# Reshaping a minibinder against a GNAT family acetyltransferase

The surface this binder covers runs along a strand near the target's N-terminus and spreads onto neighboring helices and loops. It offers backbone hydrogen-bonding groups, nonpolar patches and scattered charges. The target is a GNAT family N-acetyltransferase from Pseudomonadota, possibly one domain of a larger protein, and the binder is a 94-residue miniprotein.

Target sequence: MPPVSVRSYHQDDHDALVALYALAFPDDSPWNAPRRMITDKIAAQPDGLLVGLDDDGTLIASVKAGYDGHRGWINSLAVHPHHRGKGHGKVMMDHALALLNNMGAVKVNLQIRGGNTSLKKYYESLGFEEEPRISMGILTEKGRATIKE

Starting binder sequence: SEEERKEFKKIIRKFKETALKNPNVEGKIEQKMSNGSTLTLNIKTMFVFVTDEKGRLLEIINLKTVTDKRIDFIFDDLPKILKKRKEEELKKQQ

Predicted complex (target, then binder):
């Protein structure tokens, strides 16, 4: 199983990454539209948008890594459906964790919707452990405006 | 260029030798290439981070798993990324 080559996103990846996100997250909310996912991450932390390329140079995976000064965060791990089950998710995660470690993060978190047992087991297989926390969220005015579109 | 390819491969080989000779040693080693990019080895993790002249990330290389074929692919991709970043900066100045 050849590993993917992992690098930061650049402009020529845009259409391929939009297509990957549409395949990986088909029912996301309006603020998670593929183009918004890309432009918002690039505006905030461009080096944290990582893409995985196969030996032919085809974009087959992506992950968002972010460091907020306290914790590293993993979001939007995506592997093309035709390339799943080959360890590419682990390769992407290993590189994202190495990047966050290099930024100074001592712990990395992610969130999973409650009740998604299969995704929880997947991340446990990558070395994550469940932390018993209550997650609290509130929409900003920008978020409320996006919903009213 | 073929000279930059040889330079890149020489740095990667040197970094791998250094990391293998110094297992579990904390620290980073930097080497600047003639094209202005910088390769940074994290000795303990054996990851190499390739950054441009402004410190922006280009590539992340796991020395534990990288193959010669993957090194050639990474090298062929770097000039394309650097050219695109220069073009983006010129557009911002307009």
């Amino acid at each position: 199983m050849p590993p993917v080559s992992v690098r930061s996103y650049h402009q020529d990846d845009h259409d391929a990454l939009v297509a990957l996100y549409a395949l990986a997250f088909p029912d996301d909310s309006p603020w998670n539209a593929p183009r918004r996912m890309i432009t918002d991450k690039i505006a905030a932390q461009p080096d944290g948008l990582l893409v995985g390329l196969d030996d032919d140079g085809t974009l087959i995976a992506s992950v968002k890594a972010g460091y907020d000064g306290h914790r590293g965060w993993i979001n939007s791990l995506a592997v093309h459906p035709h390339h799943r089950g080959k360890g590419h998710g682990k390769v992407m995660m290993d590189h994202a964790l190495a990047l966050l470690n290099n930024m100074g993060a001592v712990k990395v978190n992610l969130q999973i919707r409650g009740g998604n047992t299969s995704l929880k087991k997947y991340y446990e297989s990558l070395g994550f452990e469940e932390e018993p926390r209550i997650s609290m969220g509130i929409l900003t005015e920008k978020g409320r405006a996006t919903i009213k579109e | 260029s073929e000279e930059e390819r040889k330079e890149f491969k020489k740095i990667i080989r040197k970094f791998k030798e250094t990391a293998l000779k110094n297992p579990n040693v904390e620290g980073k080693i930097e080497q600047k290439m003639s094209n202005g990019s910088t390769l940074t080895l994290n000795i303990k993790t054996m990851f190499v981070f390739v950054t441009d002249e402004k410190g922006r990330l280009l590539e992340i290389i796991n020395l534990k798993t990288v193959t010669d074929k993957r090194i050639d692919f990474i090298f062929d991709d770097l000039p394309k990324i650097l050219k695109k970043r220069k073009e983006e900066e010129l557009k911002k100045q307009q």

At the outset, the binder's fourth strand pairs with the target backbone at V6 and S8. On one side, binder F47 and F49 of the third strand rest on the target helix that carries H95, A98 and L99. On the other, the binder's second helix stretches from target P3 to D12.

All structures described here, and every gain, loss or tie, are computational estimates rather than measurements. Each round makes its replacements in the incumbent, the best design so far, and is judged against it.

## Round 1: T51R/R70Q

With T51R/R70Q, predicted affinity increases. Binder T51, on the third strand, has no stable contact, whereas arginine reaches target D47 and forms a salt bridge. On the second helix, R70 touches target P3, V4 and S5 and pairs with D55. Glutamine gives up that charge pair, lies against P3 and hydrogen-bonds to the V4 backbone. The new salt bridge is a plausible benefit, but neither replacement is tested alone, so the credit cannot be assigned. Both are carried forward.

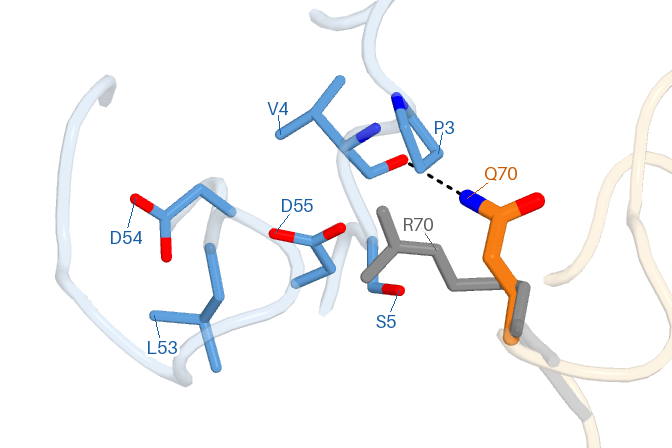
R70Q near target P3, V4, S5, L53, D54 and D55, with the old side chain gray, the new one orange and target residues blue. Each close-up shows one of several predicted models, with close polar atoms joined by dashes; the text counts only contacts that most of the models share.

## Round 2: D77Y

D77Y is favored by the calculation. The aspartate, on the binder's second helix, makes a salt bridge to target R7; tyrosine instead lies against both R7 and L53. Arginine has a hydrocarbon stem and a flat head that can suit a ring, and covering these along with a leucine may be worth more than a charge pair competing with water. Y77 joins the incumbent.

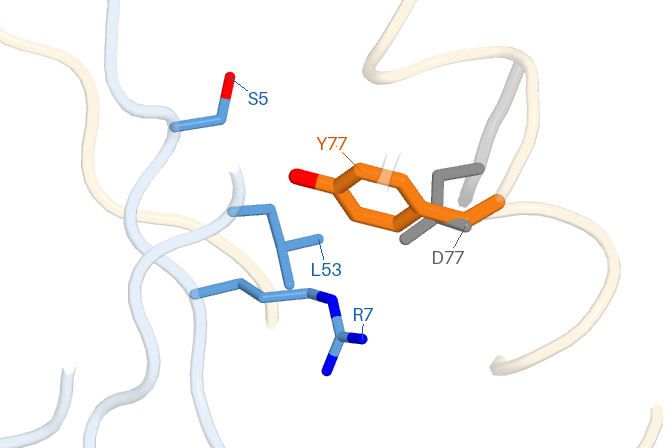
D77Y with target S5, R7 and L53.

## Round 3: L58T

Predicted affinity is lower with L58T. Binder L58, on the fourth strand, shares a backbone hydrogen bond with target S8, while threonine only grazes R7 and S8. Binder Y77 also loses target L53, and I81 loses R7 and H10. Although threonine generally suits strands, leucine's longer side chain may help position both this strand and the adjacent helix. Leucine stays.

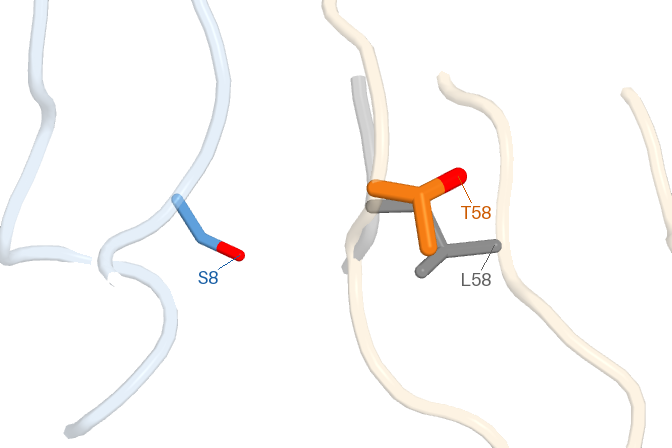
L58T beside target S8.

## Round 4: N24G/Y77D

The pair N24G/Y77D is predicted to be harmful. Binder position 24 sits in a loop and makes no lasting target contact as either residue. Aspartate at 77 recovers the salt bridge to target R7 but forfeits the ring's packing on R7 and L53, while binder E88 gains contact with target Q11. The result agrees with round 2, though the flexible glycine could contribute too. Neither replacement is kept.

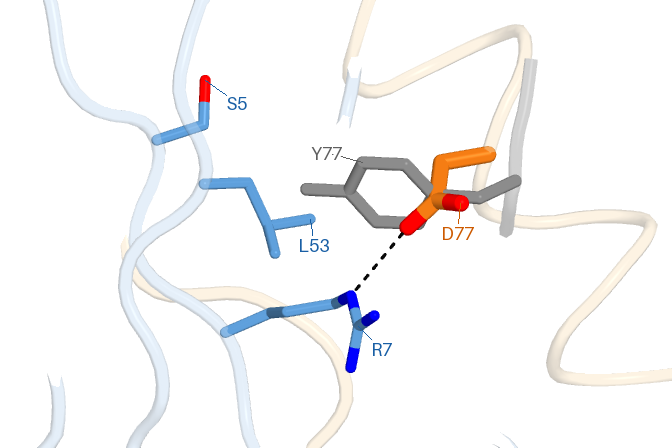
Y77D with target S5, R7 and L53.

## Round 5: I81W

The calculation disfavors I81W. Isoleucine, one helical turn beyond binder Y77, fits against target R7 and H10. Tryptophan touches S8 and H10 and adds a hydrogen bond to the histidine, but it leaves R7, and Y77 loses L53. The bulky indole seems to disturb more useful packing than it supplies, and the incumbent stands.

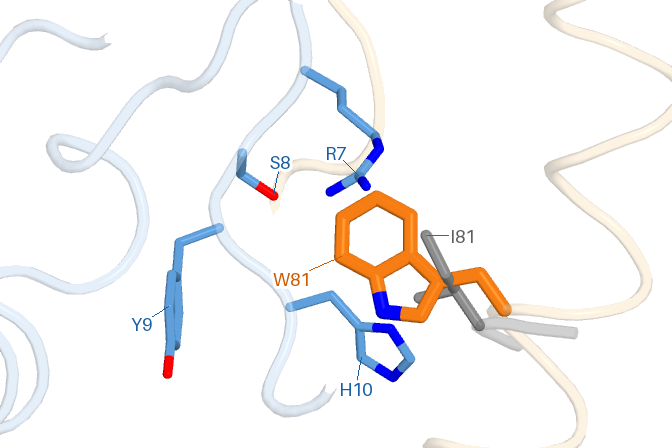
I81W alongside target R7, S8, Y9 and H10.

## Round 6: I60F

Predicted affinity decreases sharply with I60F. Binder I60, on the fourth strand, pairs with the backbone of target V6, makes a backbone hydrogen bond to H95 and nestles among L50, H95 and L99. With phenylalanine, the complex cannot be modelled reliably, so there are no new contacts to interpret. A reasonable inference is that the ring is too large for this recess and disrupts the strand pairing. Isoleucine is retained.

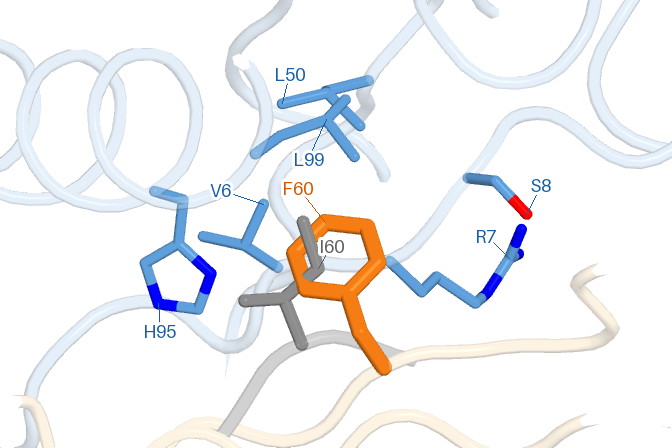
I60F among target V6, R7, S8, L50, H95 and L99.

## Round 7: K69Y

K69Y is predicted to be harmful. The lysine, on the binder's second helix, forms a salt bridge with D55 in a target loop. Tyrosine leans on that aspartate and hydrogen-bonds to its backbone, but offers no countercharge. This acidic loop probably suits a cation better than a ring, so K69 remains.

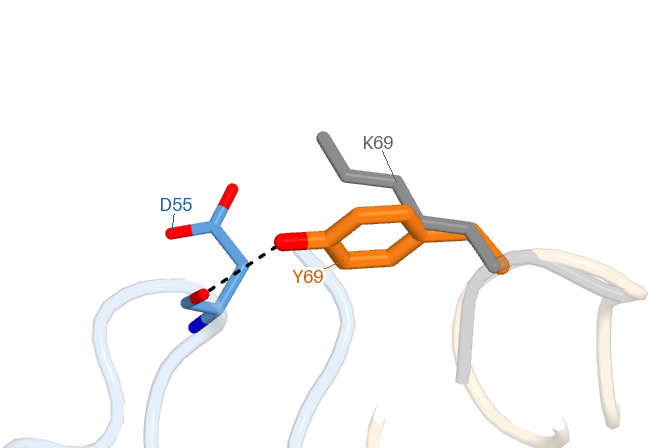
K69Y next to target D55.

## Round 8: E88V

E88V is predicted to be harmless, though it brings no gain. Glutamate and valine, far along the binder's second helix, both merely brush target Q11. Such a peripheral contact apparently does little to distinguish a charged side chain from a nonpolar one. The incumbent keeps E88.

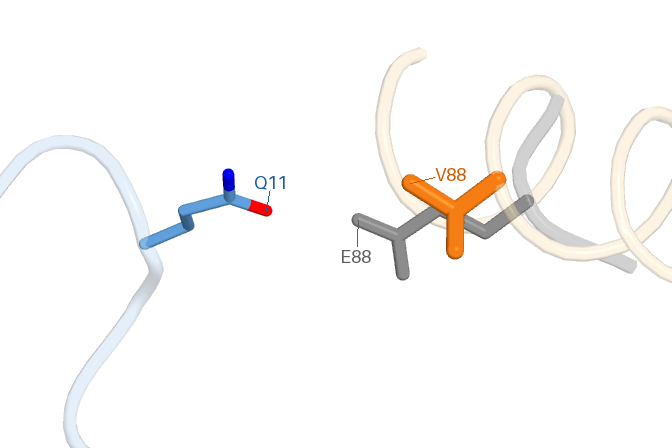
E88V near target Q11.

## Round 9: K28R

Predicted affinity is essentially unchanged by K28R. Lysine on the binder's first strand hydrogen-bonds to target N102, whereas arginine hardly reaches it. Either that bond contributes little, or keeping a long, positive side chain is enough. The replacement is not adopted.

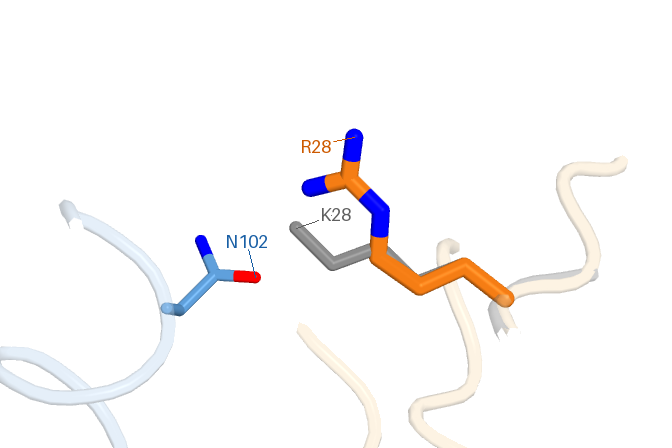
K28R near target N102.

## Round 10: I81V

With I81V, predicted affinity decreases. Valine, one carbon smaller than isoleucine, still touches target H10 but no longer R7. Binder R56 gains contact with target P46 and a salt bridge to D47, yet the design still falls behind. Both tryptophan and valine lose R7, which suggests that isoleucine has the right size and shape to span R7 and H10. It stays.

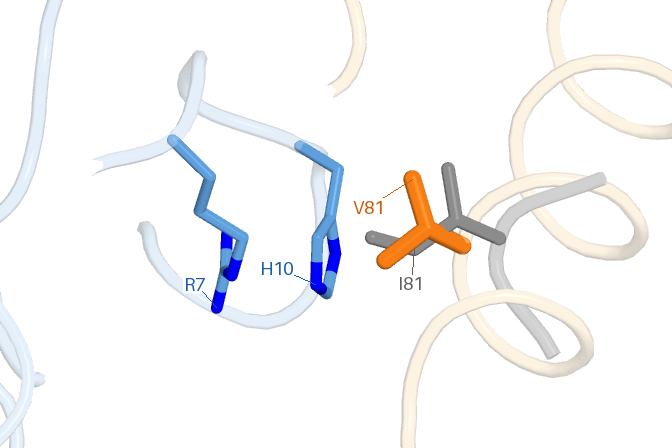
I81V with target R7 and H10.

## Round 11: Y77R

The calculation neither favors nor disfavors Y77R. Arginine loses tyrosine's contact with target L53, but still lies along R7, despite their like charges, and hydrogen-bonds to S5. Elsewhere, binder Q70 loses its bond to target V4, F73 leaves S5 and I81 leaves R7. The contacts do not fully explain the tie, but it suggests that a large side chain covering R7 matters more here than charge or aromaticity. Tyrosine is kept.

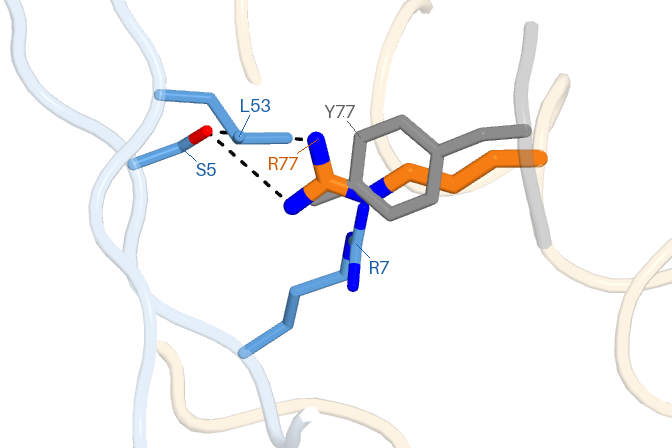
Y77R with target S5, R7 and L53.

## Round 12: D76T

Predicted affinity is higher with D76T. Neither aspartate nor threonine at this position on the binder's second helix makes a persistent target contact, and the only other change is that binder Q70 loses its hydrogen bond to the target V4 backbone. The contacts therefore do not explain the gain. Removing a negative charge near an acid-rich surface might help, but that is conjecture. T76 enters the incumbent.

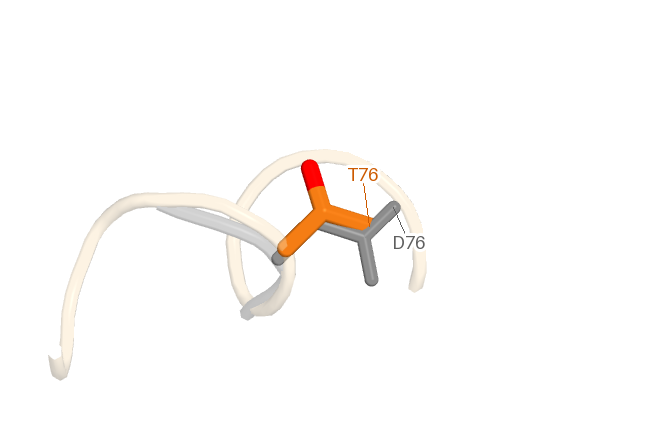
D76T, with no target residue close enough to be drawn.

## Round 13: F49Y

F49Y is disfavored by the calculation. Binder F49, on the third strand, rests on target A98, L99 and N102. Tyrosine keeps these contacts and adds a hydrogen bond to the A98 backbone. A helical backbone is usually already hydrogen-bonded, so the new bond may not repay the cost of stripping water from the hydroxyl. Phenylalanine remains.

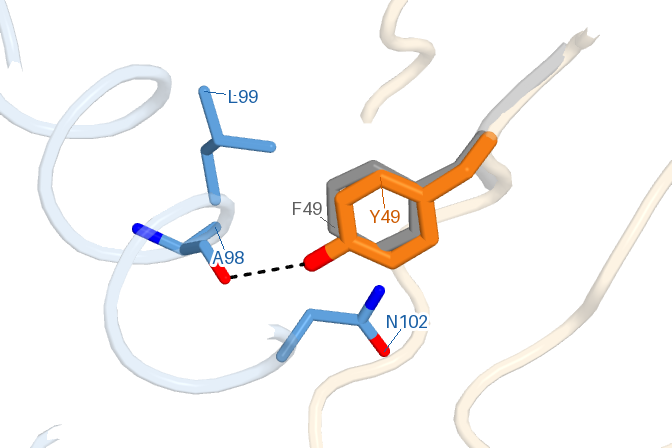
F49Y against target A98, L99 and N102.

## Round 14: E59K

E59K is predicted to be strongly harmful. Glutamate on the binder's fourth strand lies against target R7. Lysine also touches R7, adds contact with V6 and hydrogen-bonds to its backbone, while binder Q70 gains a bond to the target P3 backbone. Despite these additions, the charge reversal probably sets up repulsion with R7 in the middle of the paired strands, where there may be less freedom to adjust than at position 77. E59 stays.

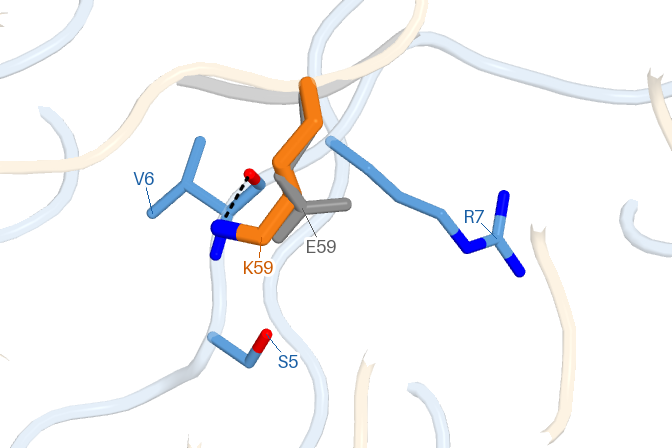
E59K with target S5, V6 and R7.

## Round 15: Y77A

Y77A lowers predicted affinity. Alanine gives up the packing on target R7 and L53 and makes no sustained contact of its own. Binder K84 also trades packing on target H10 for D12, and K28 loses its bond to the N102 backbone. Short aspartate and alanine both trail tyrosine while long arginine matches it, which again points to coverage of R7. The incumbent is unchanged.

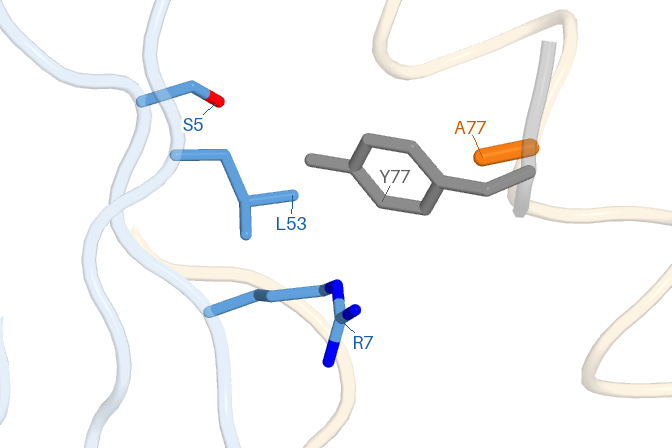
Y77A with target S5, R7 and L53.

## Round 16: L57S/E88P

Predicted affinity is lower for L57S/E88P. Binder L57, in the loop before the fourth strand, makes backbone hydrogen bonds to target S8 and D47 and packs against both, as well as L99. Serine still bonds to S8 and D47 but packs only on D47. Proline at 88 removes the hydrogen bond that glutamate makes to target Q11 in the present incumbent, and may distort the binder's helix. Either replacement could be responsible, and both are discarded.

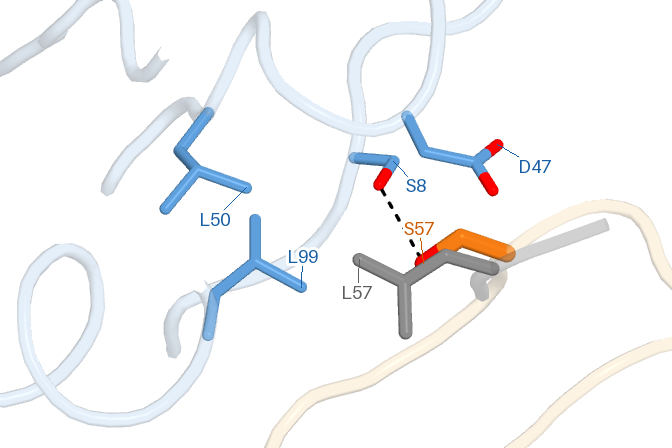
L57S among target S8, D47, L50 and L99.

## Round 17: E59A

The calculation disfavors E59A. Alanine only skims target V6 and R7, where glutamate lies firmly against R7. Binder K69 regains its salt bridge to target D55 and Q70 its bond to the V4 backbone, while E88 loses its bond to Q11. Removing the acid costs less than reversing its charge, consistent with E59 providing both packing and favorable electrostatics, even without a stable salt bridge. Glutamate is retained.

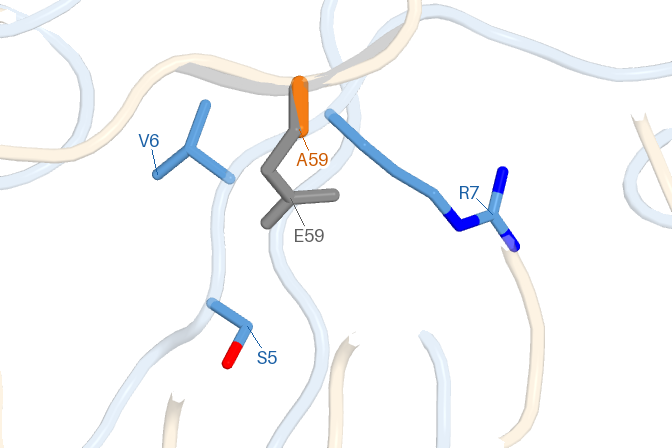
E59A with target S5, V6 and R7.

## The design with T51R/R70Q/D76T/D77Y

The best design overall is the incumbent from round 12. Its predicted affinity is much higher than that of the starting binder, and its interface is modelled with confidence.

Final binder sequence: SEEERKEFKKIIRKFKETALKNPNVEGKIEQKMSNGSTLTLNIKTMFVFVRDEKGRLLEIINLKTVTDKQIDFIFTYLPKILKKRKEEELKKQQ

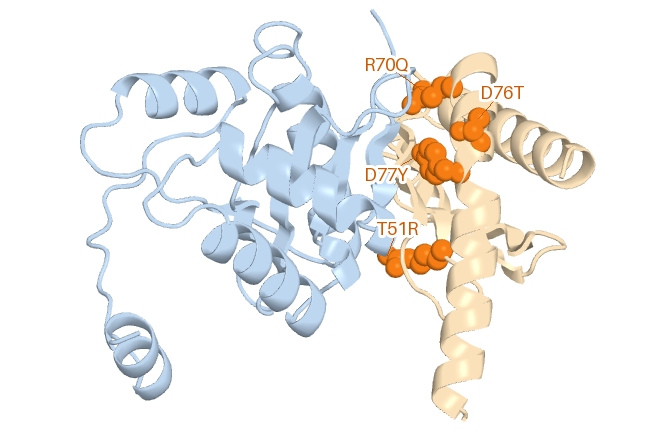
The whole final complex, with the target pale blue, the binder pale orange and the side chains that differ from the start as orange spheres.

## What this target wants from a binder

The predictions favor an interface built on strand pairing, with binder L58 and I60 bonded to the backbone of target S8 and V6. Leucine is preferred to threonine at 58, and isoleucine strongly preferred to phenylalanine at 60. Beside them, binder F47, F49 and L57 cover the target helix from D94 to N102, where position 49 does better without a hydroxyl. F47 is untested, and L57 is changed only in a pair.

Around target R7, the calculation favors glutamate at binder position 59, a large side chain such as tyrosine or arginine at 77, and isoleucine at 81 to reach H10 as well. Toward the edges, it prefers lysine to tyrosine at 69, facing target D55, and threonine to aspartate at 76, for reasons the contacts leave open. R51, paired with target D47, is supported only together with Q70. Positions 28 and 88 tolerate arginine and valine, respectively.

The changes to avoid, according to the predictions, are above all a bulky ring at 60 and lysine at 59, followed by short side chains at 59 or 77 and a larger or smaller one at 81. An extra hydrogen bond is no guarantee of progress: several disfavored designs gain one while losing the fit or charge match that this surface appears to reward.